Antibody Fv variants against a bacterial YCII-related domain-containing protein

The target was a YCII-related domain-containing protein from bacteria (its residues carry no prefix): MNHYLLTYHLAPDYLERRPVHRAEHLTLAWEAAERGELLLGGAVEDPVDAALLLFAGEGPEAAEAFAKSDPYVKNGLVERWTVRRWNTVVGEIAANPVRP

Starting Fv (heavy chain H: and light chain L:, each numbered sequentially): VH: EVQLLESGGGLVQPGGSLRLSCAASGFTFSSFSMSWVRQAPGKGLEWVSSIIAYRGPTYYADSVKGRFTISRDNSKNTLYLQMNSLRAEDTAVYYCARYSAPAASGAYALDVWGQGTTVTVSS VL: QAVLTQPASLSASPGASASLTCTLRSGDDIDQFILYWYQQKPGSPPQYLLRYISDSAKQQGSGVPSRFSGSKDASANAGILLISGLQSEDEADYYCMIRFDRQTVFGGGTKLTVL

This is the structural model for those sequences.
Amino acid sequence: MNHYLLTYHLAPDYLERRPVHRAEHLTLAWEAAERGELLLGGAVEDPVDAALLLFAGEGPEAAEAFAKSDPYVKNGLVERWTVRRWNTVVGEIAANPVRP
Amino acid sequence: EVQLLESGGGLVQPGGSLRLSCAASGFTFSSFSMSWVRQAPGKGLEWVSSIIAYRGPTYYADSVKGRFTISRDNSKNTLYLQMNSLRAEDTAVYYCARYSAPAASGAYALDVWGQGTTVTVSS
Amino acid sequence: QAVLTQPASLSASPGASASLTCTLRSGDDIDQFILYWYQQKPGSPPQYLLRYISDSAKQQGSGVPSRFSGSKDASANAGILLISGLQSEDEADYYCMIRFDRQTVFGGGTKLTVL
């Protein structure tokens, strides 16, 4: 089981425009969480210019599929997205825990 | 009819200043993000600056940062570009353009363009 | 280093198809961007043609004929504007565009000649 970090790079008026799409987005996100695919998700602050979504899986496919189906991406609230493997080694949910 | 009309272009010496205006009509100007895009003679399109509808953040191309200032007056439906410390490479047709509304047609497409105003920077 | 690269020119016959490429620099993945296309005829401002994310997330500009379509070629890290059934009025300059770090980035443009 690996971890993949989906990063959304947000449009400058994301907060103003997201109410139209937010219910659908959150429904998709909680469904992915219930499947054990999405572990954590949220926007950074000061400024709100990115969102980070941590996925678990054998590969990046769940994260990529989520981004491609997300109304935030389809409607341009997300200007671009990236998926990178994250070798998590510290924390209760780390994929590859490493102790001293 | 949605229209954008630029004005304020002209001949200016290097180091000089010029203020471009863009009069908007046929849409709720304050609700749309706006851009300036320029095109040097015989060259491609170059994004210059953007101003966002909500909260009004501004963004600039590296080539103009510190010299140009984008602003808007929503009560006059007018977009401005203040150009200072002009250089020969700033010679171009300057277009005013509107970003599309995200809910209807896809965010940040430049869906309406003016006819442009010509700025010539020459000794 | 240019972010988006387009060939300077392309020629095609009336009635044929033209594929205009827009290559994203290495280190970035075209599949992760919204790709926009614009047409500019001599003496006129650009006009918005379409945007493309995927086949399920694309949008035609107002009044743009369906013979204009977008796609992406992941192996070439490129977006593609396909123009089928070429007509003489399709002779124009074509620009691709992306949004990157809250900025707008254009490709260098391709001059399409219809012979």
């Amino acid at each position: 089981m690996n971890h993949y970090l989906l990063t959304y790079h947000l449009a400058p008026d994301y907060l103003e425009r997201r109410p139209v799409h937010r219910a659908e987005h959150l429904t998709l996100a909680w469904e992915a969480a219930e499947r054990g695919e999405l572990l954590l998700g949220g926007a950074v602050e000061d400024p709100v210019d990115a969102a980070l979504l941590l996925f678990a899986g054998e590969g990046p496919e769940a994260a990529e599929a989520f981004a491609k189906s997300d109304p935030y991406v389809k409607n341009g609230l997300v200007e671009r997205w990236t998926v990178r493997r994250w070798n998590t080694v510290v924390g209760e949910i780390a994929a590859n825990p490493v102790r001293p | 009819e949605v229209q954008l009309l630029e004005s304020g272009g002209g001949l200016v010496q290097p180091g000089g200043s010029l203020r471009l205006s863009c009069a908007a009509s046929g849409f709720t100007f304050s609700s749309f993000s706006m851009s300036w895009v320029r095109q040097a003679p015989g060259k491609g399109l170059e994004w210059v600056s953007s101003i966002i509808a909500y909260r009004g953040p501004t963004y600039y191309a590296d080539s103009v940062k510190g010299r140009f200032t984008i602003s808007r007056d929503n009560s006059k439906n007018t977009l401005y570009l203040q150009m200072n410390s002009l250089r020969a490479e700033d010679t171009a047709v300057y277009y005013c353009a509107r970003y599309s509304a995200p809910a209807a047609s896809g965010a940040y497409a430049l869906d309406v363009w003016g006819q442009g105003t010509t700025v010539t920077v020459s000794s | 280093q240019a972010v988006l690269t387009q060939p300077a020119s392309l020629s095609a016959s009336p009635g044929a198809s033209a594929s205009l490429t827009c290559t994203l620099r290495s280190g970035d993945d075209i599949d992760q961007f919204i790709l926009y296309w614009y047409q500019q005829k001599p003496g006129s401002p650009p006009q918005y043609l379409l945007r493309y994310i995927s086949d399920s997330a694309k949008q035609q500009g107002s009044g743009v004929p369906s013979r204009f379509s977008g796609s992406k070629d992941a192996s070439a890290n490129a977006g593609i504007l396909l123009i089928s059934g070429l007509q003489s009025e399709d002779e124009a300059d074509y620009y691709c565009m992306i949004r990157f770090d809250r900025q707008t980035v254009f490709g260098g443009g391709t001059k399409l000649t219809v012979l």

Every structure and effect on binding here is a prediction model's estimate, presumably sensible but never measured.

H:S105I + H:A107P + L:R102Y was predicted to be very damaging, and the starting Fv remained the current lead. In CDR-L3, L:R102 had hydrogen-bonded to the backbone of L10, A11 and V48, lain against P12 and D49, and bonded to E79 through its own backbone. In CDR-H3, H:A107 had touched G76, while H:S105 had no consistent partner. The variant could not be placed reliably on the target. Tyrosine cannot reproduce arginine's spread of hydrogen-bond donors, a plausible cause, though the three changes were not separated.

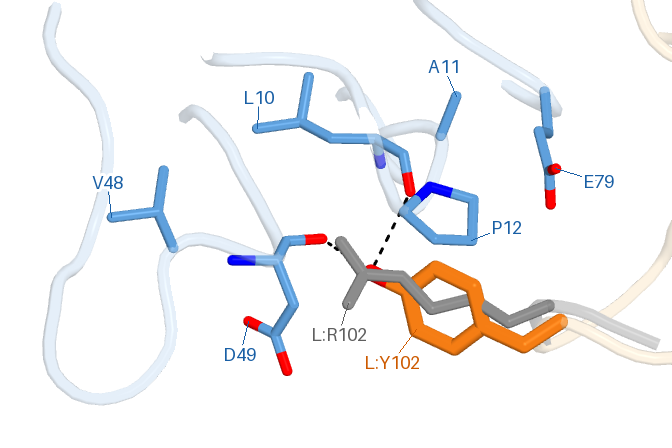
L:R102Y beside L10, A11, P12, V48, D49 and E79, with the old side chain in gray, the new one in orange and target residues in blue. The close-ups each come from a single predicted structure, whose polar contacts are dashed; the discussion ignores those that don't recur across predictions.

With H:Y108P alone, the modelled interaction got much weaker. This CDR-H3 tyrosine had covered the target loop at A11, P12 and D13 and hydrogen-bonded to D13. With proline, no dependable binding mode emerged. Proline removes both the aromatic ring and the hydroxyl and restricts the backbone, any of which may have mattered.

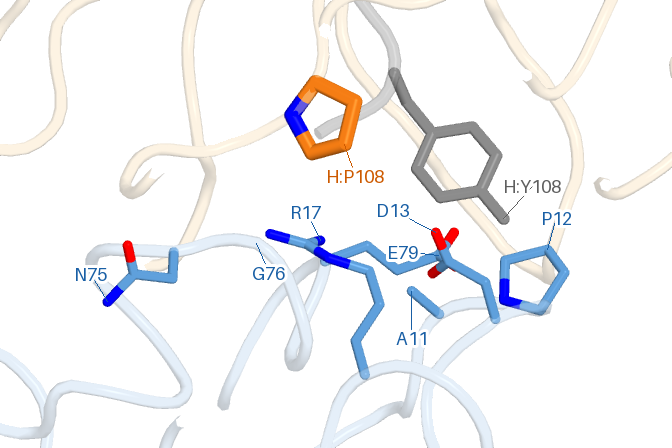
H:Y108P with A11, P12, D13, R17 and G76.

H:Y108N + L:Q32M + L:F33D came out far behind in the prediction. Besides replacing the tyrosine at A11 to D13, it altered two CDR-L1 residues: L:Q32, which had paired backbone to backbone with W81 and touched W81 and T82, and L:F33, which had rested on R80. The resulting complex was too uncertain to read. Trading two aromatic rings for short polar side chains probably cost packing surface, but no single change could be blamed.

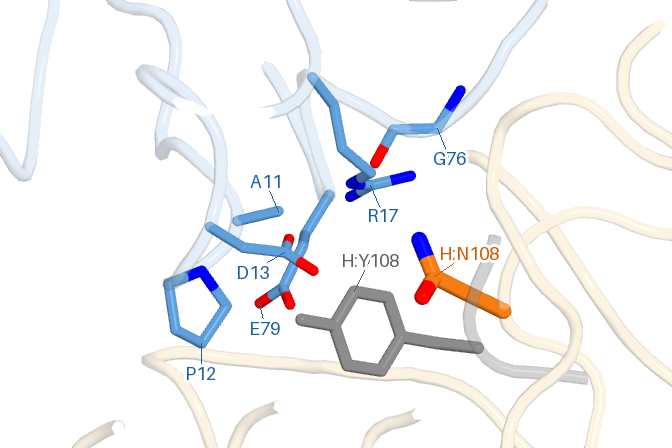
H:Y108N near A11, P12, D13 and R17, with the variant overlaid on the earlier design's pose.

Computed binding went down sharply with H:Y59N + H:Y108D + L:R51G. H:Y59 in CDR-H2 had leaned on P12, and the framework residue L:R51 had hydrogen-bonded to the K74 backbone. The model found no convincing arrangement for the variant. An aspartate at H:108 would put negative charge near D13, in place of the tyrosine's hydrogen bond, so repulsion may have added to the lost contacts.

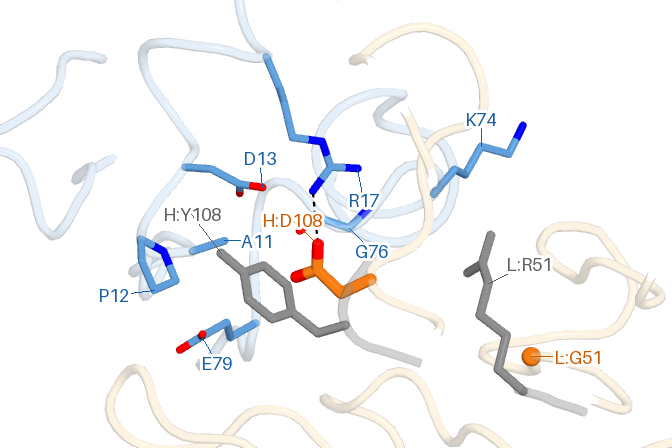
H:Y108D and L:R51G with A11, P12, D13, R17 and K74.

L:F100Y was predicted to be tolerated, with no clear gain, and was not adopted on its own. Both rings at this CDR-L3 position lay against R80. The added hydroxyl found no partner on the target, which fits the level result.

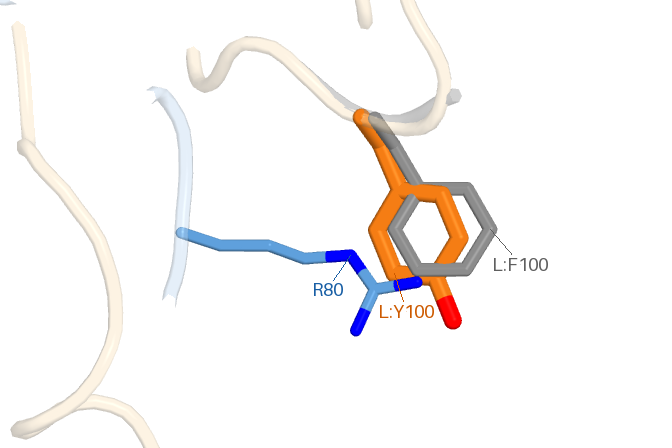
L:F100Y next to R80.

L:Q32H came out ahead in the prediction and became the current lead. The histidine kept the backbone pairing and packing with W81 and gave up T82. It added a hydrogen bond to the W81 backbone, and both touched and hydrogen-bonded to E64. Elsewhere, L:I53 gained contact with W81, while L:D31 came near the like-charged E64. A flat ring that also forms hydrogen bonds seems well suited to this exposed stretch of strand.

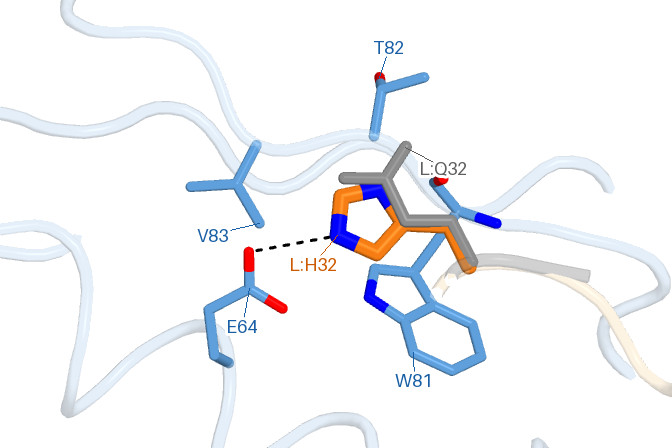
L:Q32H among E64, W81, T82 and V83.

The modelled interaction got much weaker with L:I34N. The CDR-L1 isoleucine had only grazed V73, G76, V78 and E79, whereas asparagine hydrogen-bonded to the V78 backbone. L:H32 lost its contacts with E64, and L:D31 was no longer near that residue. These mixed shifts do not readily explain so large a drop. The isoleucine may have supported the shape of the antibody's own loops.

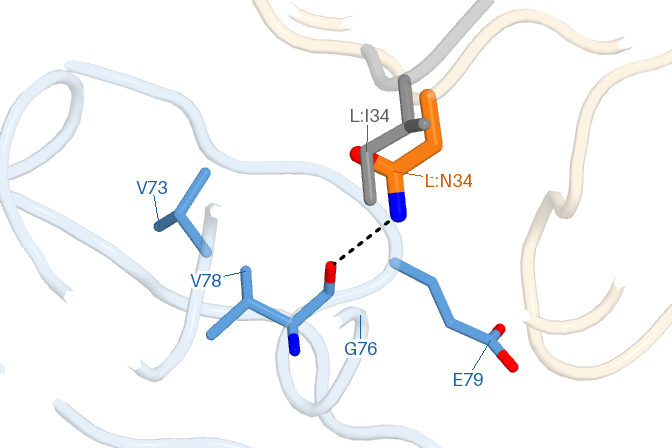
L:I34N with V73, G76, V78 and E79.

L:R51L left computed binding about level, so the current lead kept its arginine. Leucine lost the hydrogen bond to the K74 backbone and made no lasting contact of its own. Packing also lapsed between H:I52 and D13, H:Y59 and P12, and H:A107 and N75. The bond to K74 therefore appeared dispensable.

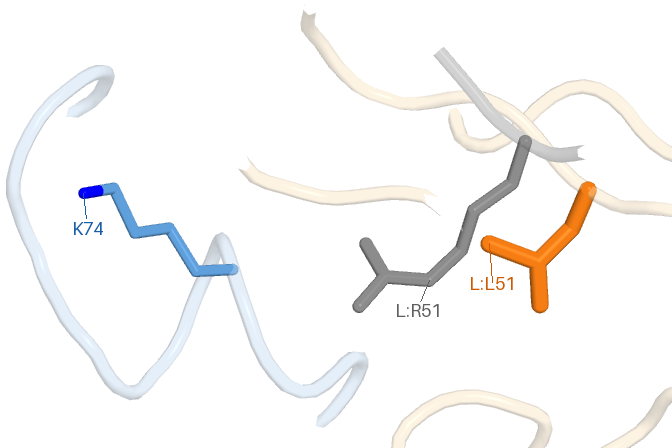
L:R51L beside K74.

L:F33I + L:I53L + L:F100Y was predicted to be advantageous, and all three changes joined L:Q32H in the current lead. L:I33 and L:Y100 still lay against R80, and L:L53 in CDR-L2 kept V73 and K74 but no longer reached W81. L:D28 gained packing with R80, and L:D101 gained a backbone hydrogen bond to E79. L:D31 lost both its salt bridge to K68 and its unfavorable closeness to E64, and L:H32 lost its hydrogen bond to E64. A better fit around E79 and R80 may have outweighed the lost bonds. L:F100Y had been neutral alone, but the gain could not be assigned to any one change.

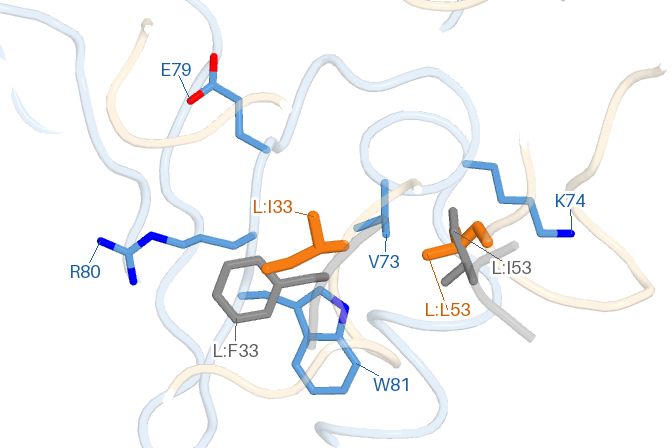
L:I53L and L:F33I with V73, K74, E79, R80 and W81.

H:Y59R + H:Y108P + L:Y100P fell far behind the new lead in the prediction. In that lead, H:Y108 touched A11, D13, R17 and G76 and hydrogen-bonded to D13 and R17, while H:Y59 met P12 and L:Y100 met R80. With all three tyrosines gone, the Fv had no well-defined position on the target. H:Y108P had already been very damaging alone and may have been enough here too.

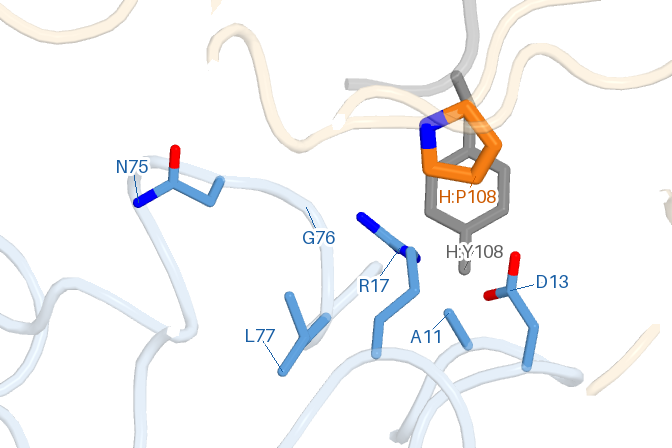
H:Y108P surrounded by A11, D13, R17, N75, G76 and L77.

H:Y59A made little difference to computed binding and was not carried forward. Alanine did not maintain the tyrosine's contact with P12, suggesting that this ring contributed little. In the current lead, H:I52 and L:R102 also lay against P12.

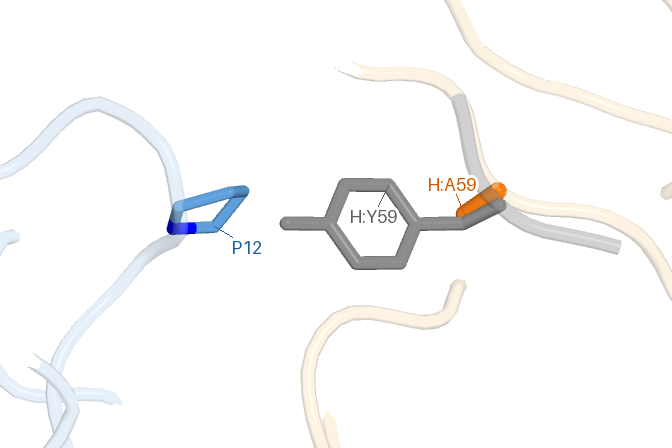
H:Y59A next to P12.

For H:A101Y + H:P102Q + L:H32W, computed binding went far down. In CDR-H3, H:A101 had brushed R17 and H:P102 had sat against it, while L:H32 had packed with W81 and bonded to its backbone. No trustworthy complex was obtained for the variant. All three replacements are larger, so crowding is a reasonable guess, although its location could not be established.

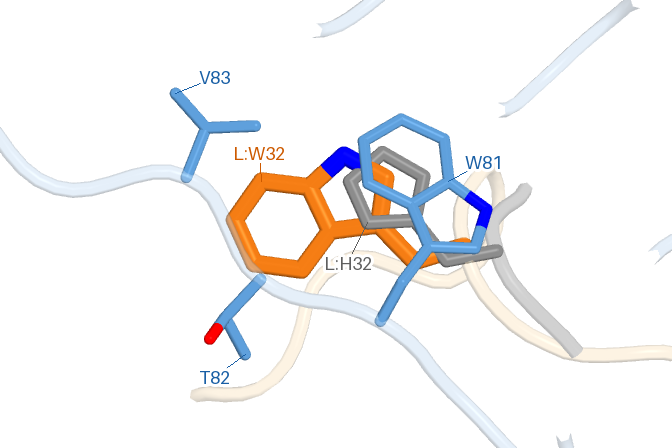
L:H32W with W81, T82 and V83.

L:D28Q + L:R99V + L:Y100P was predicted to be strongly damaging. L:Q28 still touched R80, but a hydrogen bond replaced the aspartate's salt bridge. L:V99 touched P12 and E79 without the arginine's salt bridge to E79, and L:P100 lost contact with R80. L:H32 and L:I34 gained backbone pairing with W81 and E79 respectively, and L:I34 met G76. Meanwhile H:Y108 lost A11 and its bond to D13, and L:L53 lost V73. The new neutral contacts apparently could not make up for the missing charge pairs and packing, though each change's share was unresolved.

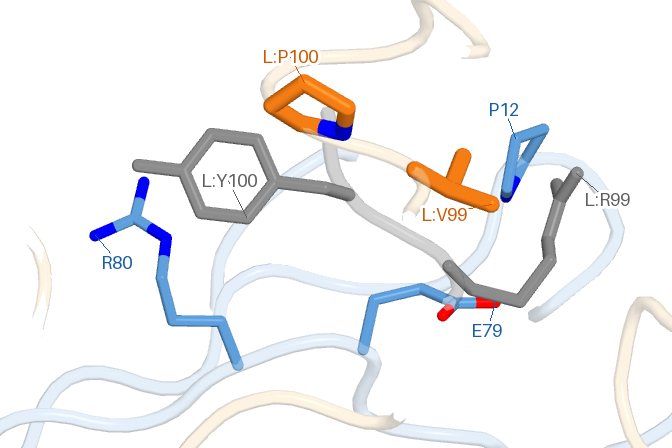
L:R99V and L:Y100P near P12, E79 and R80.

The single change L:R102L made the modelled interaction much weaker. Leucine preserved the packing with P12 and the backbone hydrogen bond to E79. It lost the contact with D49 and the hydrogen bonds to the backbone of L10, A11 and V48. This points to arginine's guanidinium group, which can donate to several backbone carbonyls at once, as something a hydrophobic side chain could not replace.

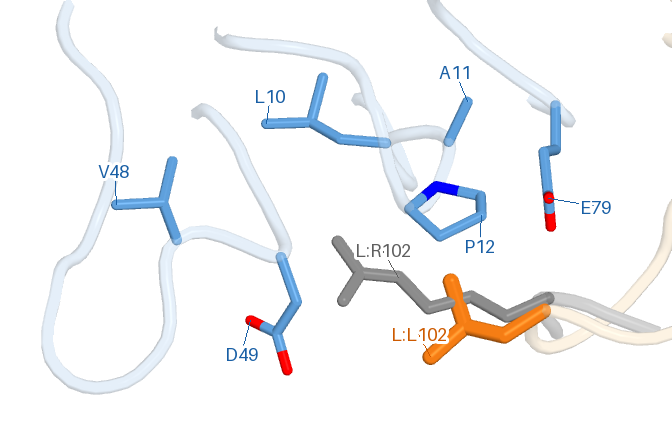
L:R102L among L10, A11, P12, V48, D49 and E79.

H:Y108H came out roughly even in the prediction, and the current lead kept tyrosine. Histidine retained packing and hydrogen bonds with D13 and R17 but did not reach A11 or G76. A ring that can hydrogen-bond thus seemed sufficient here. L:R102 also lost its bonds to the L10 and V48 backbone, suggesting that its network need not be complete.

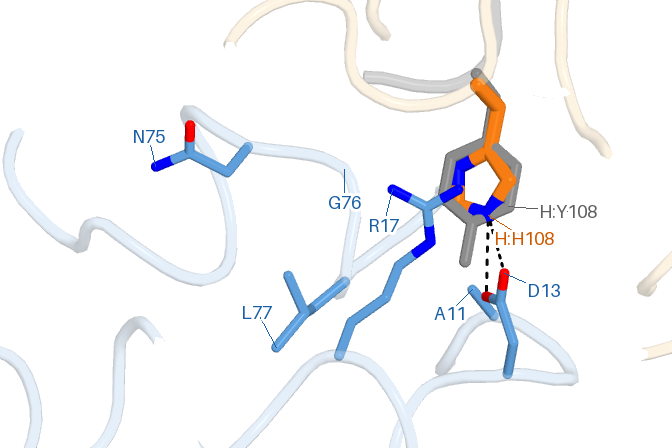
H:Y108H with A11, D13, R17 and G76.

Computed binding went down with L:D101L. This CDR-L3 aspartate had formed a salt bridge with R80 and a backbone hydrogen bond to E79, while leucine made only glancing contact with either. A nonpolar side chain cannot balance the charge of R80, which probably contributed to the decline.

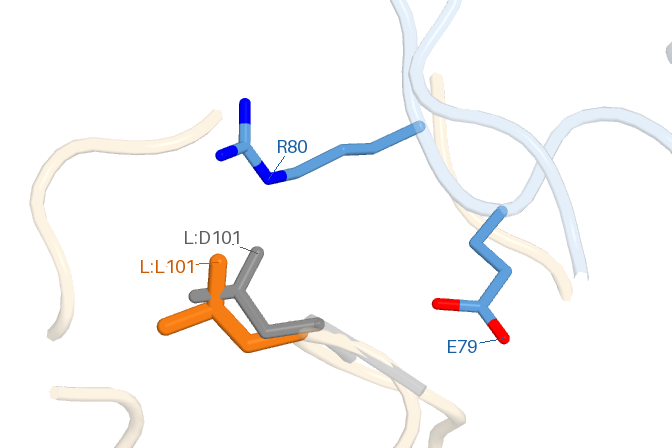
L:D101L beside E79 and R80.

H:A107L + L:Y100G + L:R102P was predicted to be severely damaging. The H:A107 backbone had hydrogen-bonded to R17, L:Y100 had flanked R80, and L:R102 had bridged L10, A11 and V48. The variant's placement was too doubtful to assign contacts. Proline at L:102 lacks both the guanidinium group and the backbone NH available to E79, and glycine may have loosened the loop. Losing the arginine could have sufficed, judging by L:R102L, but the other changes may also have counted.

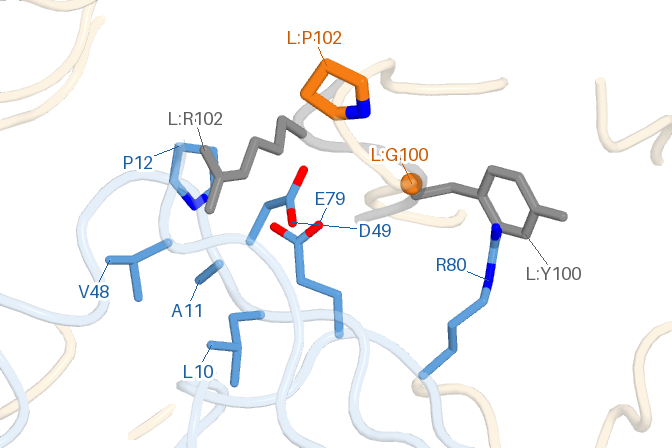
L:R102P and L:Y100G with L10, A11, P12, V48, D49, E79 and R80.

The best design overall carried L:Q32H + L:F33I + L:I53L + L:F100Y, with an unchanged heavy chain, and came out far ahead of the starting Fv in the prediction. Its sequence was: VH: EVQLLESGGGLVQPGGSLRLSCAASGFTFSSFSMSWVRQAPGKGLEWVSSIIAYRGPTYYADSVKGRFTISRDNSKNTLYLQMNSLRAEDTAVYYCARYSAPAASGAYALDVWGQGTTVTVSS VL: QAVLTQPASLSASPGASASLTCTLRSGDDIDHIILYWYQQKPGSPPQYLLRYLSDSAKQQGSGVPSRFSGSKDASANAGILLISGLQSEDEADYYCMIRYDRQTVFGGGTKLTVL

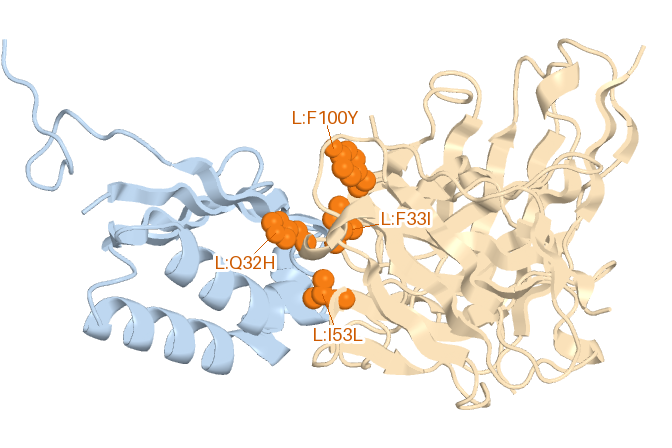
The whole final complex, with the target in pale blue, the Fv in pale orange and the side chains that differ from the start as orange spheres.

The predictions favored a binder that met the E79 to W81 strand with complementary charges and close packing. That meant arginine at L:99 for E79, aspartates at L:28 and L:101 for R80, and histidine at L:32 against W81. Of those charged residues, only L:D101 was tested alone. Either phenylalanine or tyrosine served at L:100 beside R80, while isoleucine at L:33 and leucine at L:53 were favored as part of a combination. Around L10 to R17, the modelled interface relied on arginine at L:102 to hydrogen-bond to the target backbone, and on tyrosine or histidine at H:108 to engage D13 and R17. H:Y59 and L:R51 each accepted a nonpolar replacement at little predicted cost.

The predictions argued against leucine in place of the charged residues at L:101 and L:102, proline at H:108, and asparagine at L:34, even though the isoleucine there hardly met the target. Combinations that put proline into either CDR3, a short polar side chain at H:108, or extra bulk near R17 and W81 were also disfavored.